Antibody variants against a DUF2642 domain-containing protein from Bacillales

Target sequence: MQMQMPQPVFHIDPYVYQTLQTVVGKKLVVDTPRGTVRGLLADVKPDHIVIKAVDSDSTFFIRIQQIIWIMPE

Starting Fv, numbered sequentially along each chain: VH: QVQLQQSGPRLVRPSQTLSLTCAISGDSVTNDDVFWSWIRQSPSRGLEWLGRTQYFGEWLNKYAVSVESRITVNPDTSRNQFTLQLNSVTPEDTALYYCARESHGSGPGFYLDYWGQGTLVTVSS VL: QSALTQPASVSGSPGQSITISCTGTSLDVGNPPVVHWYQQHPDKAPKVLLYEVSKRPSGVSSRFSGSKSGNTASLTISGLQAEDQADYHCQSLGDRSALVFGGGTKLTVL

Predicted structure:
Amino acid sequence: MQMQMPQPVFHIDPYVYQTLQTVVGKKLVVDTPRGTVRGLLADVKPDHIVIKAVDSDSTFFIRIQQIIWIMPE
Amino acid sequence: QVQLQQSGPRLVRPSQTLSLTCAISGDSVTNDDVFWSWIRQSPSRGLEWLGRTQYFGEWLNKYAVSVESRITVNPDTSRNQFTLQLNSVTPEDTALYYCARESHGSGPGFYLDYWGQGTLVTVSS
Amino acid sequence: QSALTQPASVSGSPGQSITISCTGTSLDVGNPPVVHWYQQHPDKAPKVLLYEVSKRPSGVSSRFSGSKSGNTASLTISGLQAEDQADYHCQSLGDRSALVFGGGTKLTVL
Repeated sequence: MQMQMPQPVFHIDPYVYQTLQTVVGKKLVVDTPRGTVRGLLADVKPDHIVIKAVDSDSTFFIRIQQIIWIMPE
Repeated sequence: QVQLQQSGPRLVRPSQTLSLTCAISGDSVTNDDVFWSWIRQSPSRGLEWLGRTQYFGEWLNKYAVSVESRITVNPDTSRNQFTLQLNSVTPEDTALYYCARESHGSGPGFYLDYWGQGTLVTVSS
Repeated sequence: QSALTQPASVSGSPGQSITISCTGTSLDVGNPPVVHWYQQHPDKAPKVLLYEVSKRPSGVSSRFSGSKSGNTASLTISGLQAEDQADYHCQSLGDRSALVFGGGTKLTVL
């Protein structure tokens, strides 16, 4: 009997994750407890999003659990 | 009026690189509100999205899993065009190829609002 | 296999209404609604017919309407005309923001 190696488990909010995927490529504002980030939603992963800022060369990796709201522009 | 004009060879031999060009008029390849995409169509698989590029300070690319190891979409800002390169082709890559613009409304998602005229590419010895 | 299921063909007589279905899952059709429709005449590129379930681009007749219920989107063509004979494709969002299409529906006007 071949023993199966453990797989990592991700705890996600499936509706938030699903909704975020529909706005990849749009400019938006993301609110977090530490402030807002304005930029392009470049990618969505199960546990975080990637925002390319509009006013710098900075890239933000924001945990989905730290998102309060999102406003597409 | 946005128009997409395709060009490129219609016959490619197996193992070679398929290369197609899409020239844009009425919009800019650096328009950061849209994607620039390639789609192909075959009787066996229907319409198949291959990948896209978008400009936002740099070029952001996304490719379909089925071709991601072989595909590159290259923008050319000086000529206002973008190209498809698909490496190591086989007869399975024979299809009608389209370029298109992915745009959005106020709601979620992107749709293909302008399409090129299509280029039938045959992969054969 | 296609992620979105459409009937292979439908037919209707001039003046009638017909409906073409596009069935997927809660991840692509159900919630949120991300469904677009394309019309493709023979030897022509597809062109967008409806976007965001039910919105019509400028120049598209009000005879074309769209709706969604559960995991099924529907394209309805009222007052069927000969020029409506074409292939119809639905499109939604797949995994990791890729685009996916239905298998297409050939509409025949009798």

Every structure and every effect on binding described here is computed, not measured in an experiment.

1. Q: Would VH E58->Y + VL S26->Q help or hurt the predicted interaction with the target? A: Hurt, badly. In the starting design, VH E58 forms a salt bridge with target K52, and the VL S26 backbone hydrogen-bonds to target Q18. The variant cannot be placed reliably, so blaming the lost charge pair is only an inference.

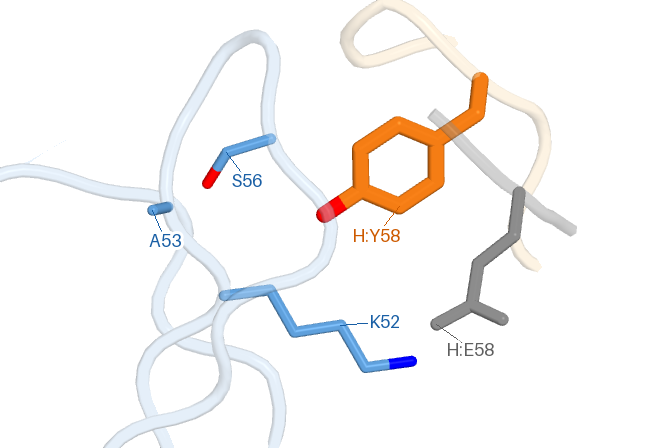
VH E58->Y is shown with the old side chain gray, the new one orange, and target K52, A53 and S56 blue. Only one of the repeated predictions is pictured each time, with dashes for its possible hydrogen bonds; only those that persist from model to model count as bonds in the text.

2. Q: Pick the word for the predicted binding of VH E58->W + VL L27->H: stronger or weaker? A: Much weaker. Tryptophan cannot form a salt bridge with target K52 either, while histidine replaces a leucine that only grazes target Q18. No dependable structure emerges, and the starting design remains the running best.

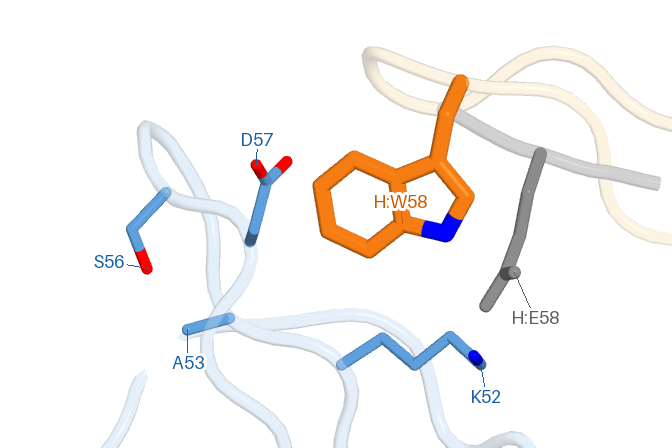
VH E58->W is shown with target K52, A53, S56 and D57.

3. Q: In the model, does VH G57->K + VL L93->F help or hurt? A: Helps. VH G57 has no lasting contact, whereas the long lysine packs against target V54 and hydrogen-bonds to the backbone of A53, V54 and S56. VL F93 keeps leucine's contact with target T22 and adds a backbone hydrogen bond to Q18. Either could contribute, and both carry forward.

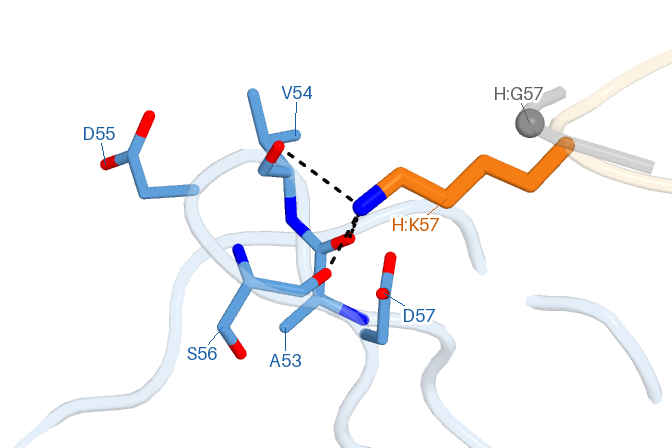
VH G57->K is shown with target A53 through D57.

4. Q: What does VH F110->W + VL F93->I do to predicted affinity? A: Raises it. Tryptophan lies against target G25 and K26 as phenylalanine does, and adds a hydrogen bond to the V24 backbone, presumably through its ring NH. VL I93 preserves the contacts with target Q18 and T22, suggesting that a ring is unnecessary there. Both mutations join the running best.

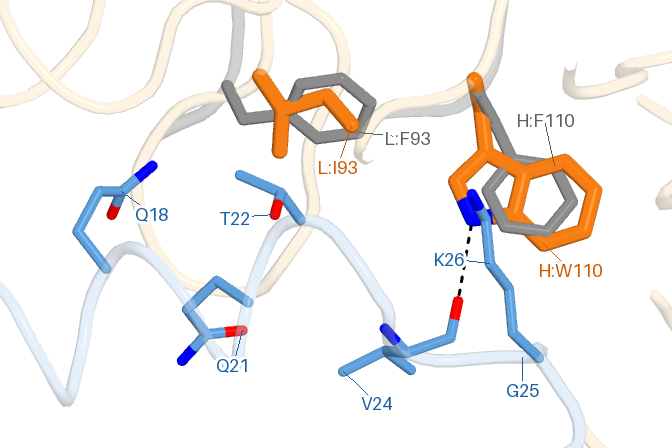
VH F110->W + VL F93->I is shown with target Q18, Q21, T22 and V24 through K26.

5. Q: Would VH F56->R + VH W110->F help or hurt the modelled interaction? A: Hurt, severely. VH F56 rests against target K27, L40, K52 and V54, where arginine would put a positive charge between two lysines. Phenylalanine at VH 110 lacks a donor for the target V24 backbone. Both explanations are tentative, since the variant has no trustworthy pose.

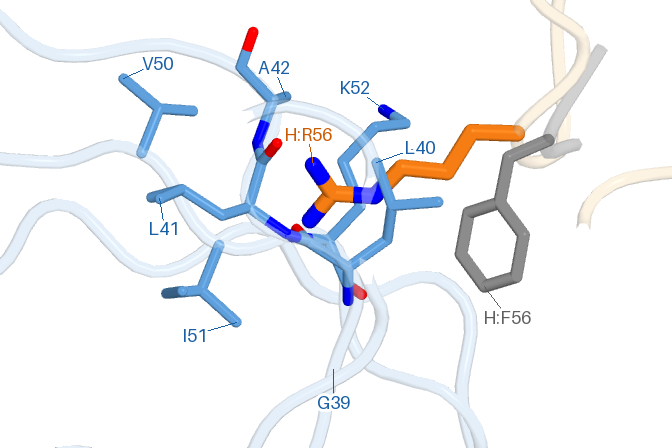
VH F56->R is laid onto the earlier design's pose, with target residues including L40 and K52.

6. Q: Is binding predicted to be stronger or weaker with VH Q54->H + VH P108->G? A: Much weaker. Histidine touches target G25 and L40 but loses glutamine's hydrogen bond to the G25 backbone. VH 108 only skims the target before and after, though glycine may loosen CDR-H3. The two effects cannot be separated.

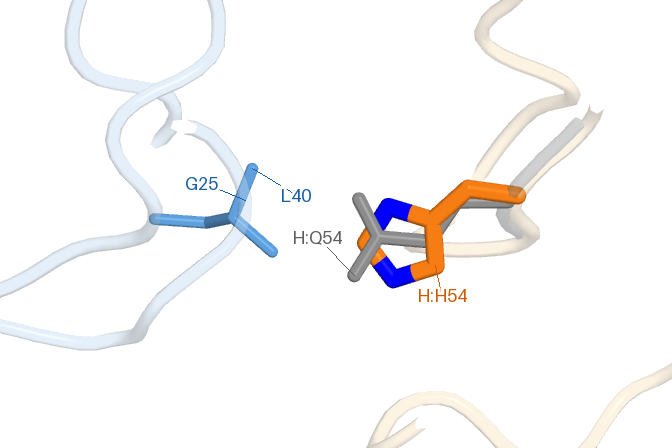
VH Q54->H is shown with target G25 and L40.

7. Q: Does VH K57->R + VL S97->D help or hurt predicted binding? A: Hurts. Arginine still hydrogen-bonds to the target backbone, but loses lysine's salt bridge with target D57 and approaches the positive K52. Aspartate gives up serine's side-chain hydrogen bonds to target Q21 and sits near the negative D43. Repulsion at either site may contribute.

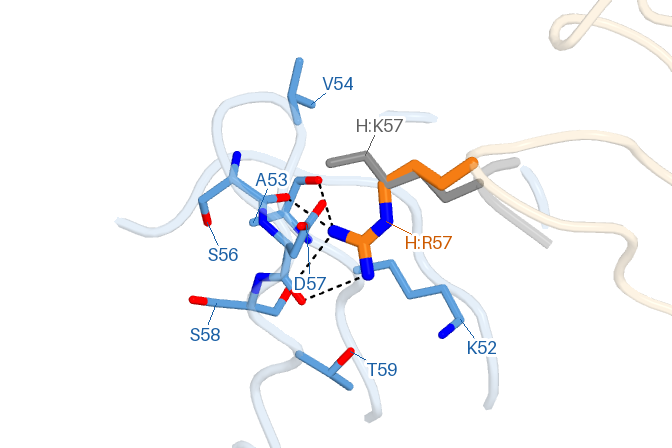
VH K57->R is shown with target K52 through V54 and S56 through T59.

8. Q: What does VH F56->L + VH H104->Q do to computed affinity? A: Lowers it sharply. Leucine may cover the patch around target L40 less fully than phenylalanine, and glutamine removes a ring that leans on target K26. The variant's placement is too uncertain to check either idea.

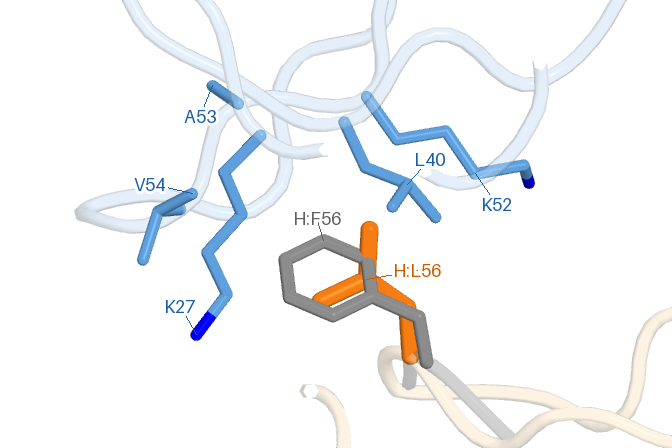
VH F56->L is shown with target K27, L40 and K52 through V54.

9. Q: Would VL N31->I + VL G94->N help or hurt the predicted interaction? A: Hurt. VL N31 packs against target Y15, while isoleucine finds no consistent partner, and VL 94 stays peripheral. Nearby, VL S26 and VL L27 lose contact with target Y15 and P14 respectively, suggesting that CDR-L1 sits less snugly on this helix.

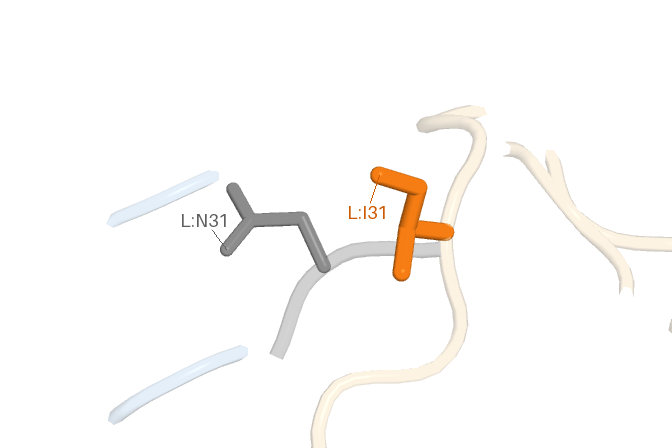
VL N31->I is shown with the old binder laid onto the new pose and no target residue close enough to draw.

10. Q: Pick the word for the modelled binding of VH F35->M + VH G109->Q: stronger or weaker? A: Stronger. Glutamine hydrogen-bonds to target T22 through its side chain, replacing glycine's backbone bond, while methionine touches target G25 more lightly than phenylalanine. Elsewhere, VH P108 gains contact with target P72 and VL D95 with target Y17, but some contacts with target K26 and Q21 disappear. This mixed exchange points to no single cause. Both mutations carry forward.

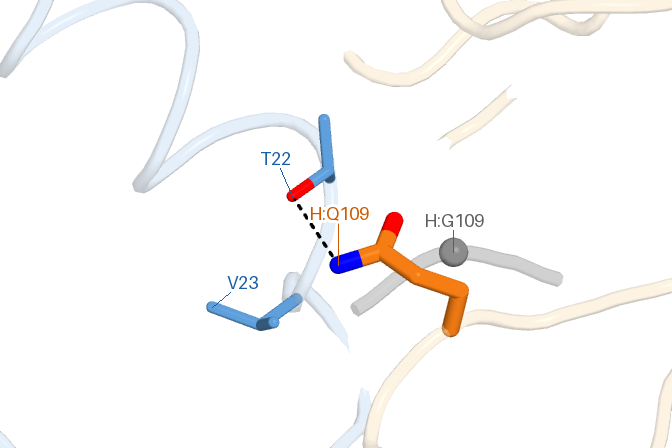
VH G109->Q is shown with target T22 and V23.

11. Q: In the model, does VH Q54->H + VH W110->R help or hurt? A: Hurts greatly. The original residues hydrogen-bond to the target backbone at G25 and V24 respectively, and both lie against G25. The variant yields no reliable structure, but disturbing this pair and adding a positive charge near target K26 could both be costly.

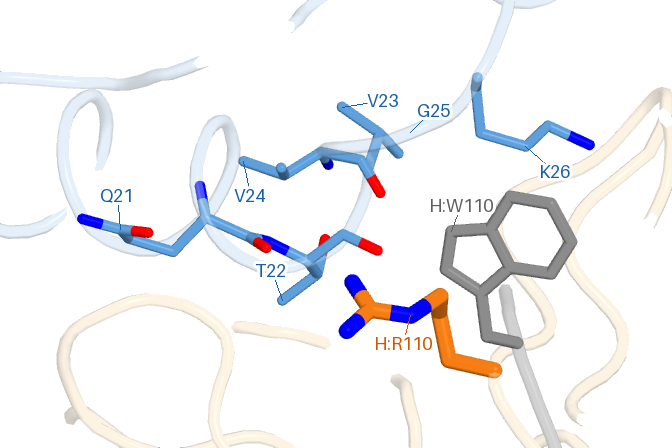
VH W110->R is laid onto the earlier design's pose, with target Q21 through K26.

12. Q: What does VL S26->Y + VL R96->H do to predicted affinity? A: Lowers it. Tyrosine packs against target Y15, which serine only brushes, and VL 96 remains in faint contact with target Q21. VL D95 loses its packing against target Y17, but the contacts do not clearly explain the decline.

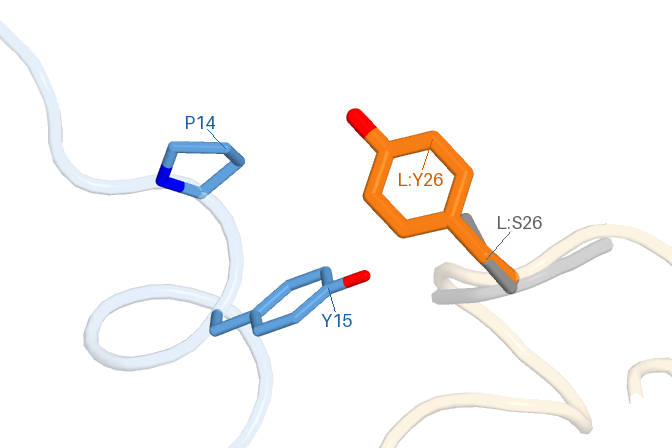
VL S26->Y is shown with target P14 and Y15.

13. Q: Would VH G107->Y + VL L27->N help or hurt the computed interaction? A: Hurt, by a wide margin. VL L27 covers target P14, Y15 and Q18, whereas asparagine makes only a backbone hydrogen bond to Q18. VH G107 grazes target K26, and tyrosine finds no stable contact. The lost nonpolar cover may matter, as may the hydrogen bonds lost by VH Q109 and VL I93.

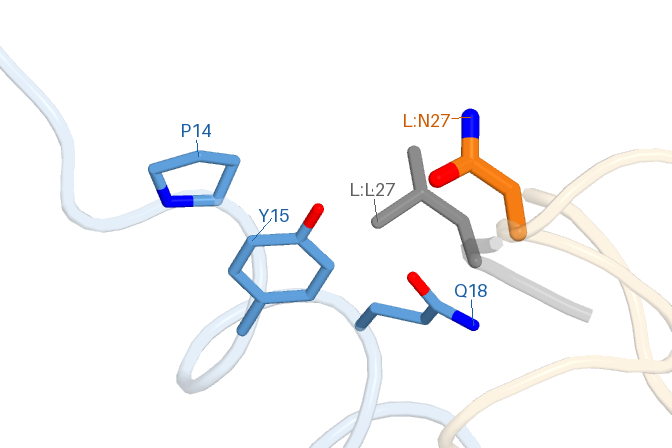
VL L27->N is shown with target P14, Y15 and Q18.

14. Q: Is binding expected to be stronger or weaker with VH Q54->L + VH W110->E? A: Far weaker. Neither new side chain is suited to donating the old hydrogen bonds to the target backbone at G25 and V24. With no credible pose this remains an inference, but a negative charge near target K26 does not appear to compensate.

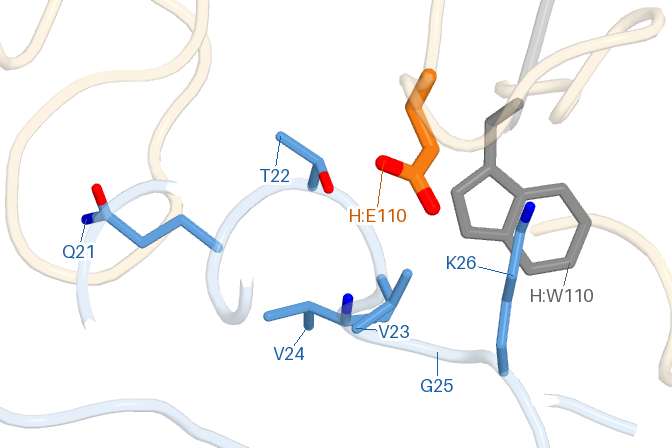
VH W110->E is shown with target Q21 through K26.

15. Q: Does VH F56->Y + VL L27->M help or hurt predicted binding? A: Hurts. Tyrosine keeps contact with target K27, L40 and K52 but loses A53 and V54. Methionine still touches target P14, but trades packing against Y15 and Q18 for a backbone hydrogen bond to Q18. Even these conservative mutations seem to loosen the fit.

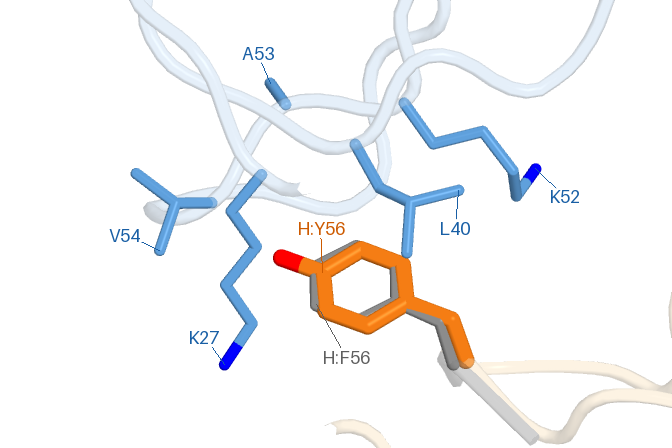
VH F56->Y is shown with target K27, L40 and K52 through V54.

The best design overall is variant 10, which differs from the start by VH F35->M + VH G57->K + VH G109->Q + VH F110->W + VL L93->I. It is predicted to bind far better than the start, with a confidently modelled interface.

Final Fv: VH: QVQLQQSGPRLVRPSQTLSLTCAISGDSVTNDDVMWSWIRQSPSRGLEWLGRTQYFKEWLNKYAVSVESRITVNPDTSRNQFTLQLNSVTPEDTALYYCARESHGSGPQWYLDYWGQGTLVTVSS VL: QSALTQPASVSGSPGQSITISCTGTSLDVGNPPVVHWYQQHPDKAPKVLLYEVSKRPSGVSSRFSGSKSGNTASLTISGLQAEDQADYHCQSIGDRSALVFGGGTKLTVL

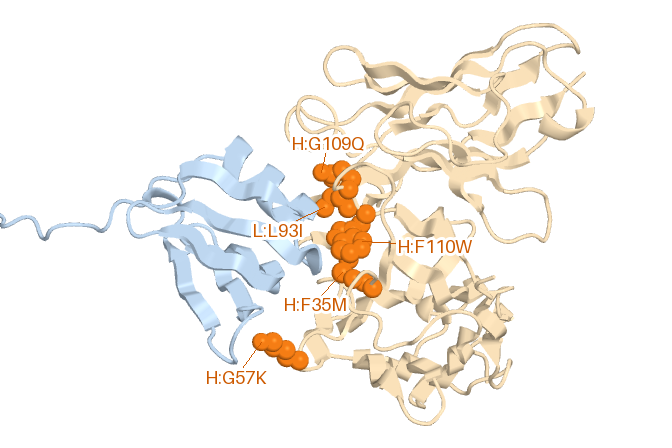
The final complex is shown with the target pale blue, the binder pale orange, and side chains that differ from the start as orange spheres.

Because the mutations come in pairs, what the target wants at each position is inferred. In CDR-H2, the predictions favor phenylalanine at VH 56 against target L40 and its neighbors, lysine at VH 57 reaching the target backbone around V54, and glutamate at VH 58 paired with target K52. Around target T22 to K26, they favor side chains that hydrogen-bond: VH Q54, VH Q109 and VH W110, the last also supplying a broad ring. Along the target helix, they favor nonpolar VL L27 and VL I93, with small polar VL N31 and VL S97. They disfavor variants that put aromatics at VH 58, charges at VH 110, or like charges beside target K52 and D43, and those that replace VH Q54, VH F56 or VL L27.